Scientist: The target is a bacterial PaaI family thioesterase: MSDMNDTTNPLVELFRASIGKKLEGAPPFTAWLDGRILSAGVGEIEMQFVVRPEMANPTGLLHGGVQAAIIDDVFGMTAATLGDEGFRISVDLHVNFIDKVKVGDTVTARAKVLRNGRRITYAVCELRDSFGNLVARGDTNQLKTTFVPDYQKQLKNDPA

The starting minibinder is: MNYYIQLKLFNRGHRILREAKKNGSLDEKKYKKLLSLAKKYFPEGIYKQMKEIMKRLIKKVLQ

Co-folded model of the target and the binder:
Amino acid sequence: MSDMNDTTNPLVELFRASIGKKLEGAPPFTAWLDGRILSAGVGEIEMQFVVRPEMANPTGLLHGGVQAAIIDDVFGMTAATLGDEGFRISVDLHVNFIDKVKVGDTVTARAKVLRNGRRITYAVCELRDSFGNLVARGDTNQLKTTFVPDYQKQLKNDPA
Amino acid sequence: MNYYIQLKLFNRGHRILREAKKNGSLDEKKYKKLLSLAKKYFPEGIYKQMKEIMKRLIKKVLQ
């Protein structure tokens, strides 16, 4: 079980060392979002993204689907900082679209775990523009499962 | 899908650190295995960062 005050978390240290830098080794979709970490702690990540033309809807505004994808991707990184080796399955993702953001502006996603229970992790995320206005808000429930994804089966063949 | 393996291995490092703090000593076998897996599955730059981070944190928890 993770300790929210634990200062010896290697993943958080990696994220803090990565502040302001391109994320090396990210999956293609995370790399496509091209975000920058602004701050990181256990159960808490703040990331910034530049709104590019290919992220826009036909009216030149950040596409709602991209907003949801940013929020979901940051949730995944935030949950990873909780320090467990288990796999989490998102059982929902709820996003309210509140205001608009134009191509060329930046958005900042701030995600925080509000409850890390034995089986359920609940997290929220606020997406804000460069003026601090709330653009979108999301939340998610994630189920911590004993289900072993294929990549974890590879690790089982290498004794820990 | 190396990214999930990378995140998993960082969190295994966290468990090794928690155990080392609790026991007052590093489990050298687990640590050497962690580094072996990290070398296999991480990009070279991330492997070096993990190794450096773990060295610093091991010193901190055993102090």

Colleague: Every structure here, and every verdict on whether binding rises, falls or holds, is computed rather than measured.

Scientist: The first candidate changes binder valine 61 to serine. The valine rests against target Thr8. Does that strengthen or weaken the complex?

Colleague: Neither, by prediction, so the starting design remains the running best. The smaller, polar serine only grazes Thr8, which suggests that this contact near the binder's end contributes little.

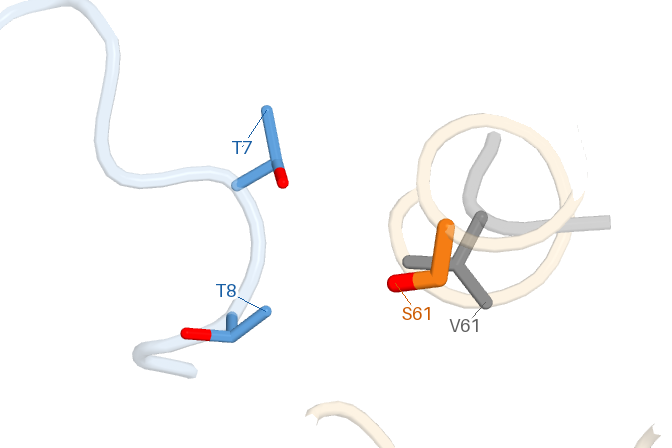
Binder valine 61 to serine beside target Thr7 and Thr8, with the old side chain gray, the new one orange and target residues blue. Only one of the repeated predictions is pictured each time, with dashes for its possible hydrogen bonds; only those that persist from model to model count as bonds in the text.

Scientist: Take asparagine 11 to alanine together with arginine 56 to lysine. The asparagine hydrogen-bonds to the target backbone at Ala80 and Asp84, and the arginine forms a salt bridge with target Glu13. Is the pair favourable?

Colleague: It is predicted to be neutral and isn't kept. Alanine touches target Glu85 but cannot make those side-chain hydrogen bonds, and lysine finds no lasting partner. These polar links seem dispensable, perhaps because water competes for the same groups.

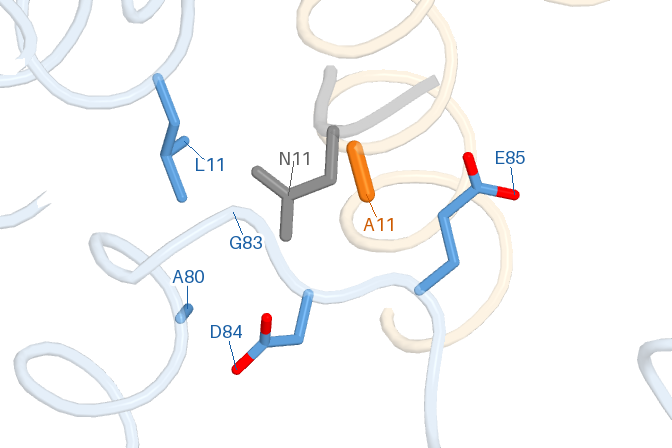
Binder asparagine 11 to alanine, with target Ala80, Gly83, Asp84 and Glu85.

Scientist: Glutamine 6, in the binder's first helix, just brushes target Gly25. How does glutamine 6 to tryptophan compare with the running best?

Colleague: It probably matches it, so glutamine stays. The large ring reaches target Leu14, while binder Lys8 loses its hydrogen bond to the backbone of target Glu85. The extra hydrophobic contact brings no evident net gain.

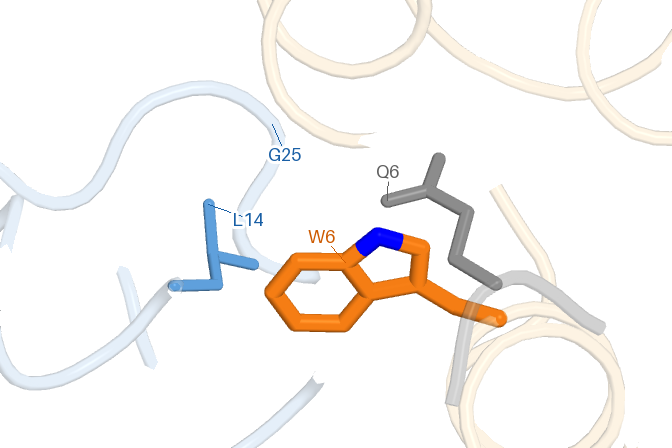
Binder glutamine 6 to tryptophan, with target Leu14 and Gly25.

Scientist: In the binder's third helix, isoleucine 53 sits against Pro10, Glu13 and Leu14 of a target helix. How would binding shift with isoleucine 53 to leucine?

Colleague: It would likely weaken sharply. Leucine keeps target Glu13 and Leu14 but loses Pro10. The two side chains are equal in size, but isoleucine branches closer to the backbone, and that shape may be what fits here.

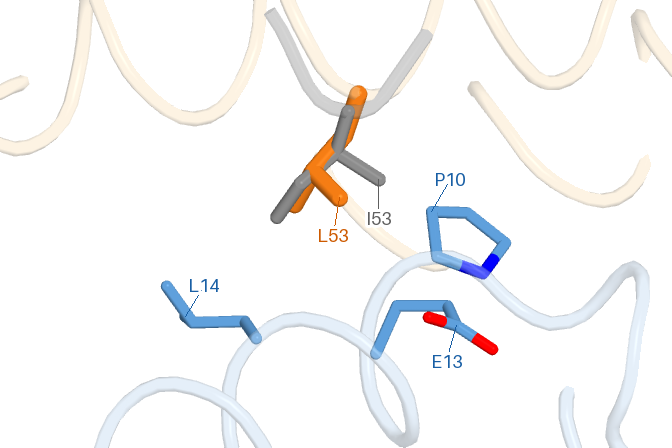
Binder isoleucine 53 to leucine, with target Pro10, Glu13 and Leu14.

Scientist: At that same patch, does isoleucine 53 to tyrosine strengthen or weaken the complex?

Colleague: It weakens it greatly in the prediction, and the binder adopts a different pose. Tyrosine touches target Pro10 and hydrogen-bonds to the backbone of Gly83, leaving Glu13 and Leu14 behind. With both replacements faring badly, I infer that the site needs a close steric fit, so isoleucine stays.

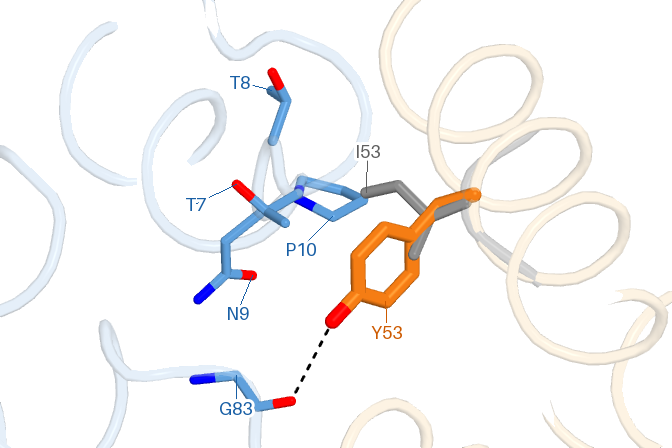
Binder isoleucine 53 to tyrosine, with the old binder laid onto the new pose near target Thr8, Pro10 and Gly83.

Scientist: Is arginine 56 to lysine favourable on its own, given the arginine's salt bridge to target Glu13?

Colleague: The prediction is neutral, and arginine is retained. The shorter lysine keeps the positive charge but makes no persistent contact with the target. That again suggests this bridge adds little.

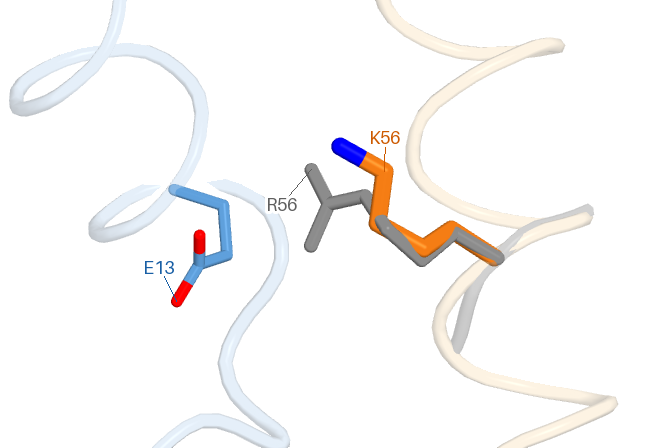
Binder arginine 56 to lysine, with target Glu13.

Scientist: Lysine 30, in the binder's second helix, has no stable contact with the target. Evaluate lysine 30 to asparagine against the running best.

Colleague: It probably performs about the same and isn't adopted. Asparagine doesn't engage the target either, as one would expect for a position outside the interface.

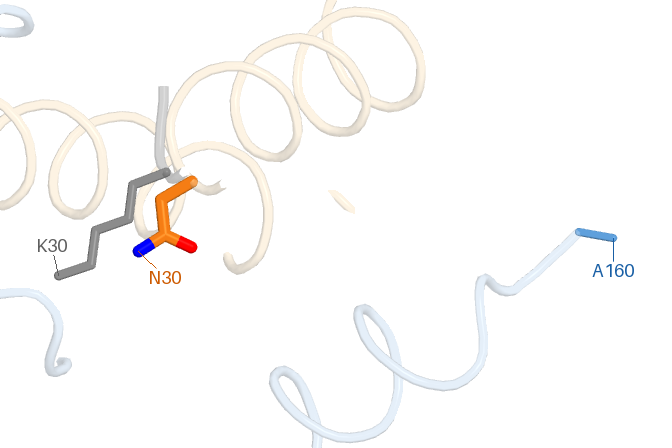
Binder lysine 30 to asparagine, with target Ala160.

Scientist: Binder tyrosine 4 lies against target Tyr151. How would binding respond to tyrosine 4 to tryptophan?

Colleague: It would probably not shift, so tyrosine remains. Tryptophan meets target Phe87 instead, and trading one aromatic partner for another may be a roughly even exchange.

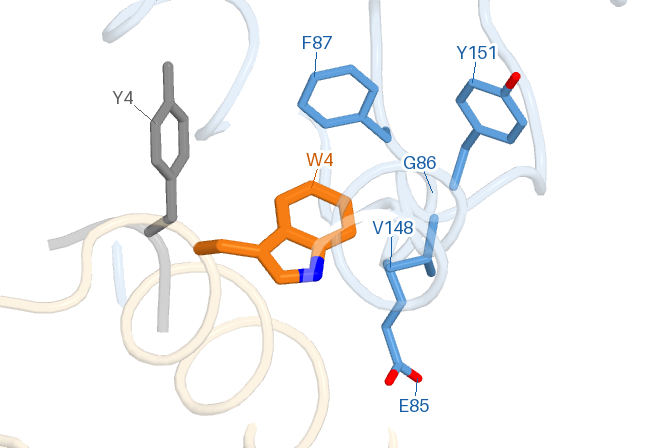
Binder tyrosine 4 to tryptophan, with target Phe87 and Tyr151.

Scientist: Binder leucine 9 only skims target Leu155. Does leucine 9 to isoleucine make the complex stronger or weaker?

Colleague: Neither, according to the model, and the running best stands. Isoleucine touches target Leu155 just as lightly. Such a loose contact apparently tolerates a change in branching.

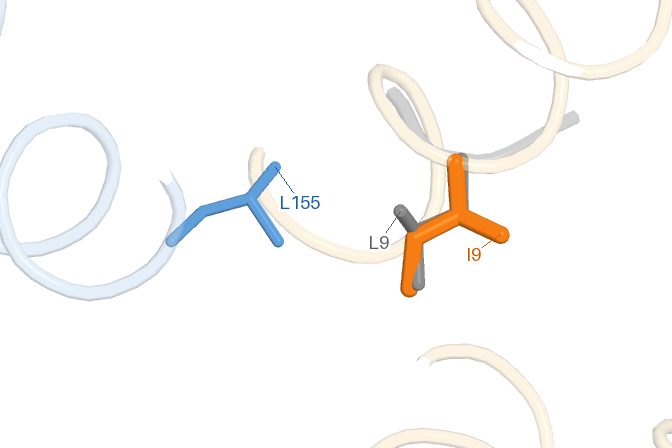
Binder leucine 9 to isoleucine, with target Leu155.

Scientist: Glutamine 49, in the binder's third helix, leans on target Leu14. Is glutamine 49 to tyrosine favourable?

Colleague: No, it is predicted to be strongly unfavourable and is dropped. Tyrosine keeps target Leu14 and adds Ala17, while binder Lys8 loses touch with target Gln152. Those contacts don't explain so large a decline, though a rigid ring may fit less easily than flexible glutamine.

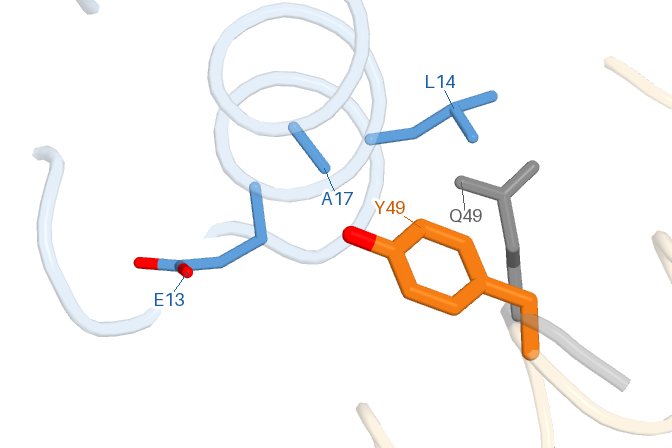
Binder glutamine 49 to tyrosine, with target Glu13, Leu14 and Ala17.

Scientist: Histidine 14, in the binder's first helix, contacts target Asn9 and Pro10. How does histidine 14 to phenylalanine measure up?

Colleague: It probably outperforms the starting design, and it becomes the running best. Phenylalanine keeps both contacts and adds target Met4, Thr8 and Gly83. Binder Arg18 and Lys21 also reach target Met4 and Asp3. A nonpolar ring is easier to bury than histidine, and it plausibly gives the target's N-terminal loop a surface to settle on.

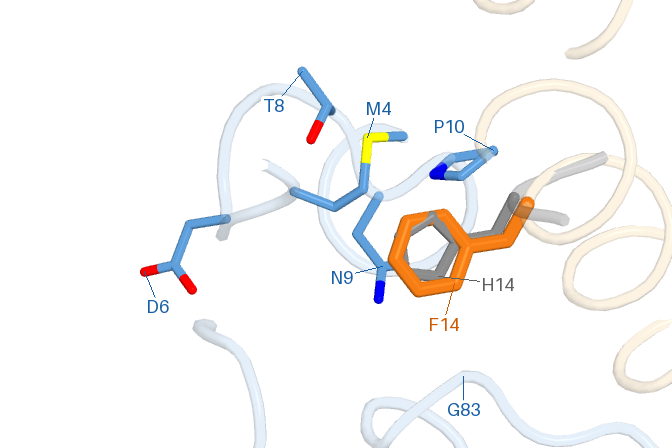
Binder histidine 14 to phenylalanine, with target Met4, Thr8, Asn9, Pro10 and Gly83.

Scientist: With binder Phe14 in place, how would binding shift with leucine 9 to phenylalanine? The leucine still hardly reaches target Leu155.

Colleague: It would likely weaken a great deal, so leucine stays. The ring does press on target Leu155, but binder Ile5 loses its own contact with that residue. Since isoleucine is tolerated at position 9, the trouble may be bulk that displaces a useful neighbour.

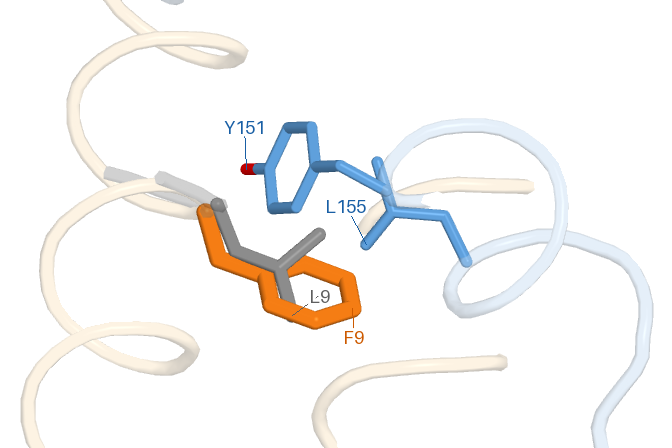
Binder leucine 9 to phenylalanine, with target Tyr151 and Leu155.

Scientist: Consider lysine 8 to histidine with isoleucine 53 to leucine. The lysine touches target Glu85, and the isoleucine sits on target Pro10, Glu13 and Leu14. Do they strengthen or weaken the complex?

Colleague: They weaken it substantially in the model, and neither is kept. Histidine contacts target Glu85, Tyr151, Gln152 and Leu155, but binder Arg12 loses its salt bridge to Glu85, and leucine again misses target Pro10. The leucine mutation fares very poorly alone, so it could account for the drop. The histidine's own effect is unresolved.

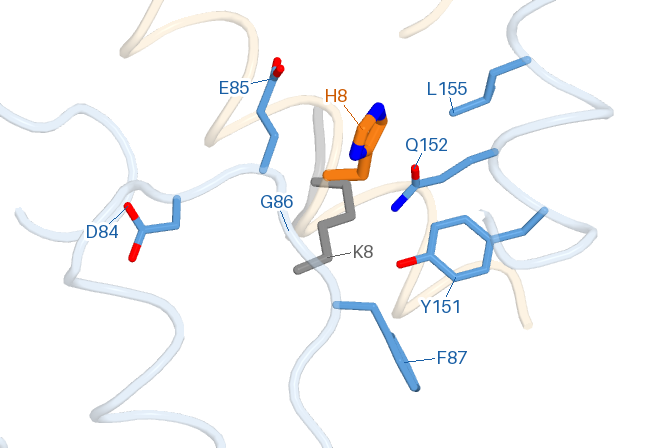
Binder lysine 8 to histidine, with target Glu85, Tyr151, Gln152 and Leu155.

Scientist: Leucine 7, in the binder's first helix, rests on target Leu11. Is leucine 7 to tyrosine a favourable change?

Colleague: Yes, it is predicted to be favourable, and it joins Phe14 in the running best. Tyrosine holds on to target Leu11 and extends to Phe15, Met77 and Ala80. Its long, flat ring seems to fill a hydrophobic recess between target helices that leucine only partly occupies.

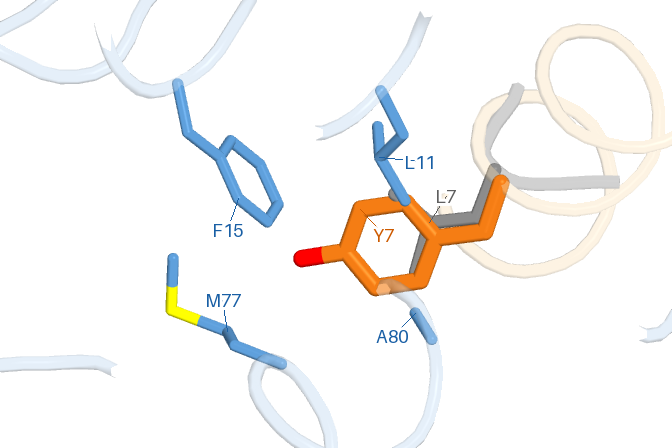
Binder leucine 7 to tyrosine, with target Leu11, Phe15, Met77 and Ala80.

Scientist: Evaluate tyrosine 3 to lysine together with lysine 8 to tyrosine. Binder Tyr3 touches target Pro27. Binder Lys8 now hydrogen-bonds to the backbone of target Glu85 and lies along Gln152 and Leu155.

Colleague: The pair probably beats the running best, and both are carried forward. Binder Lys3 keeps target Pro27 and adds a salt bridge to Asp73. Binder Tyr8 gives up the hydrogen bond but lies against target Glu85, Gln152 and Leu155. Charge pairing and broader packing could each help, but neither mutation appears alone, so the credit can't be assigned.

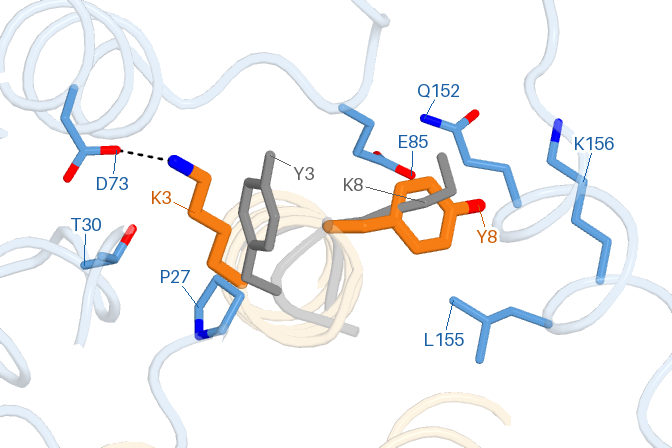
Binder tyrosine 3 to lysine and lysine 8 to tyrosine, with target Pro27, Asp73, Glu85, Gln152 and Leu155.

Scientist: Binder Tyr7 spans target Leu11, Phe15, Met77 and Ala80. How would binding shift with tyrosine 7 to isoleucine?

Colleague: It would likely weaken, so tyrosine stays. Isoleucine retains only target Ala80. Both leucine and isoleucine trail tyrosine here, which suggests that the recess needs the ring's reach as well as a hydrophobic surface.

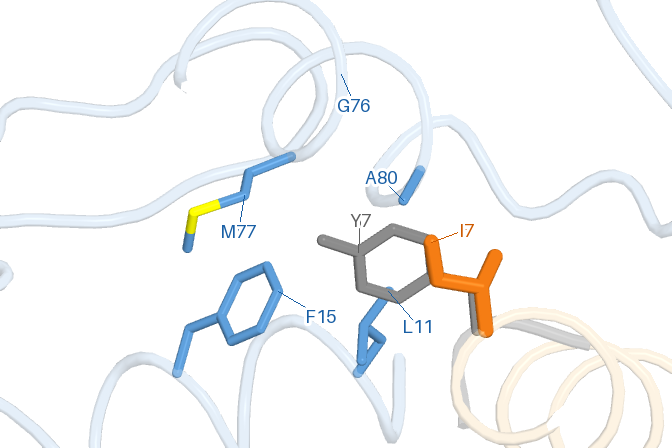
Binder tyrosine 7 to isoleucine, with target Leu11, Phe15, Met77 and Ala80.

Scientist: Which design is best overall?

Colleague: The one combining Lys3, Tyr7, Tyr8 and Phe14, all in the binder's first helix. It is predicted to bind far better than the starting design, with a confidently modelled interface. Its sequence is: MNKYIQYYLFNRGFRILREAKKNGSLDEKKYKKLLSLAKKYFPEGIYKQMKEIMKRLIKKVLQ

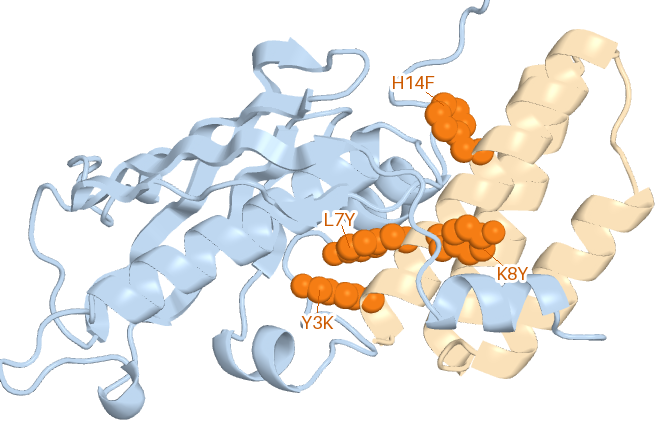
The whole final complex, with the target pale blue, the binder pale orange and the side chains that differ from the start as orange spheres.

Scientist: What does this target want from a binder?

Colleague: The predictions favour aromatic rings at particular sites on the first helix: tyrosine at binder position 7, reaching target Leu11, Phe15, Met77 and Ala80, and phenylalanine at 14, against the target's N-terminal loop and Pro10. They also favour, as a pair, lysine at 3 facing target Asp73 and tyrosine at 8 beside target Glu85, Gln152 and Leu155. On the third helix they favour isoleucine at 53, fitted against target Pro10, Glu13 and Leu14.

Binder positions 4, 6, 11, 30, 56 and 61 appear tolerant of the substitutions tried. The predictions argue against leucine or tyrosine at 53, a shorter aliphatic side chain at 7, and added rings at 9 or 49, where glutamine at 49 and leucine or isoleucine at 9 fare better despite making less contact.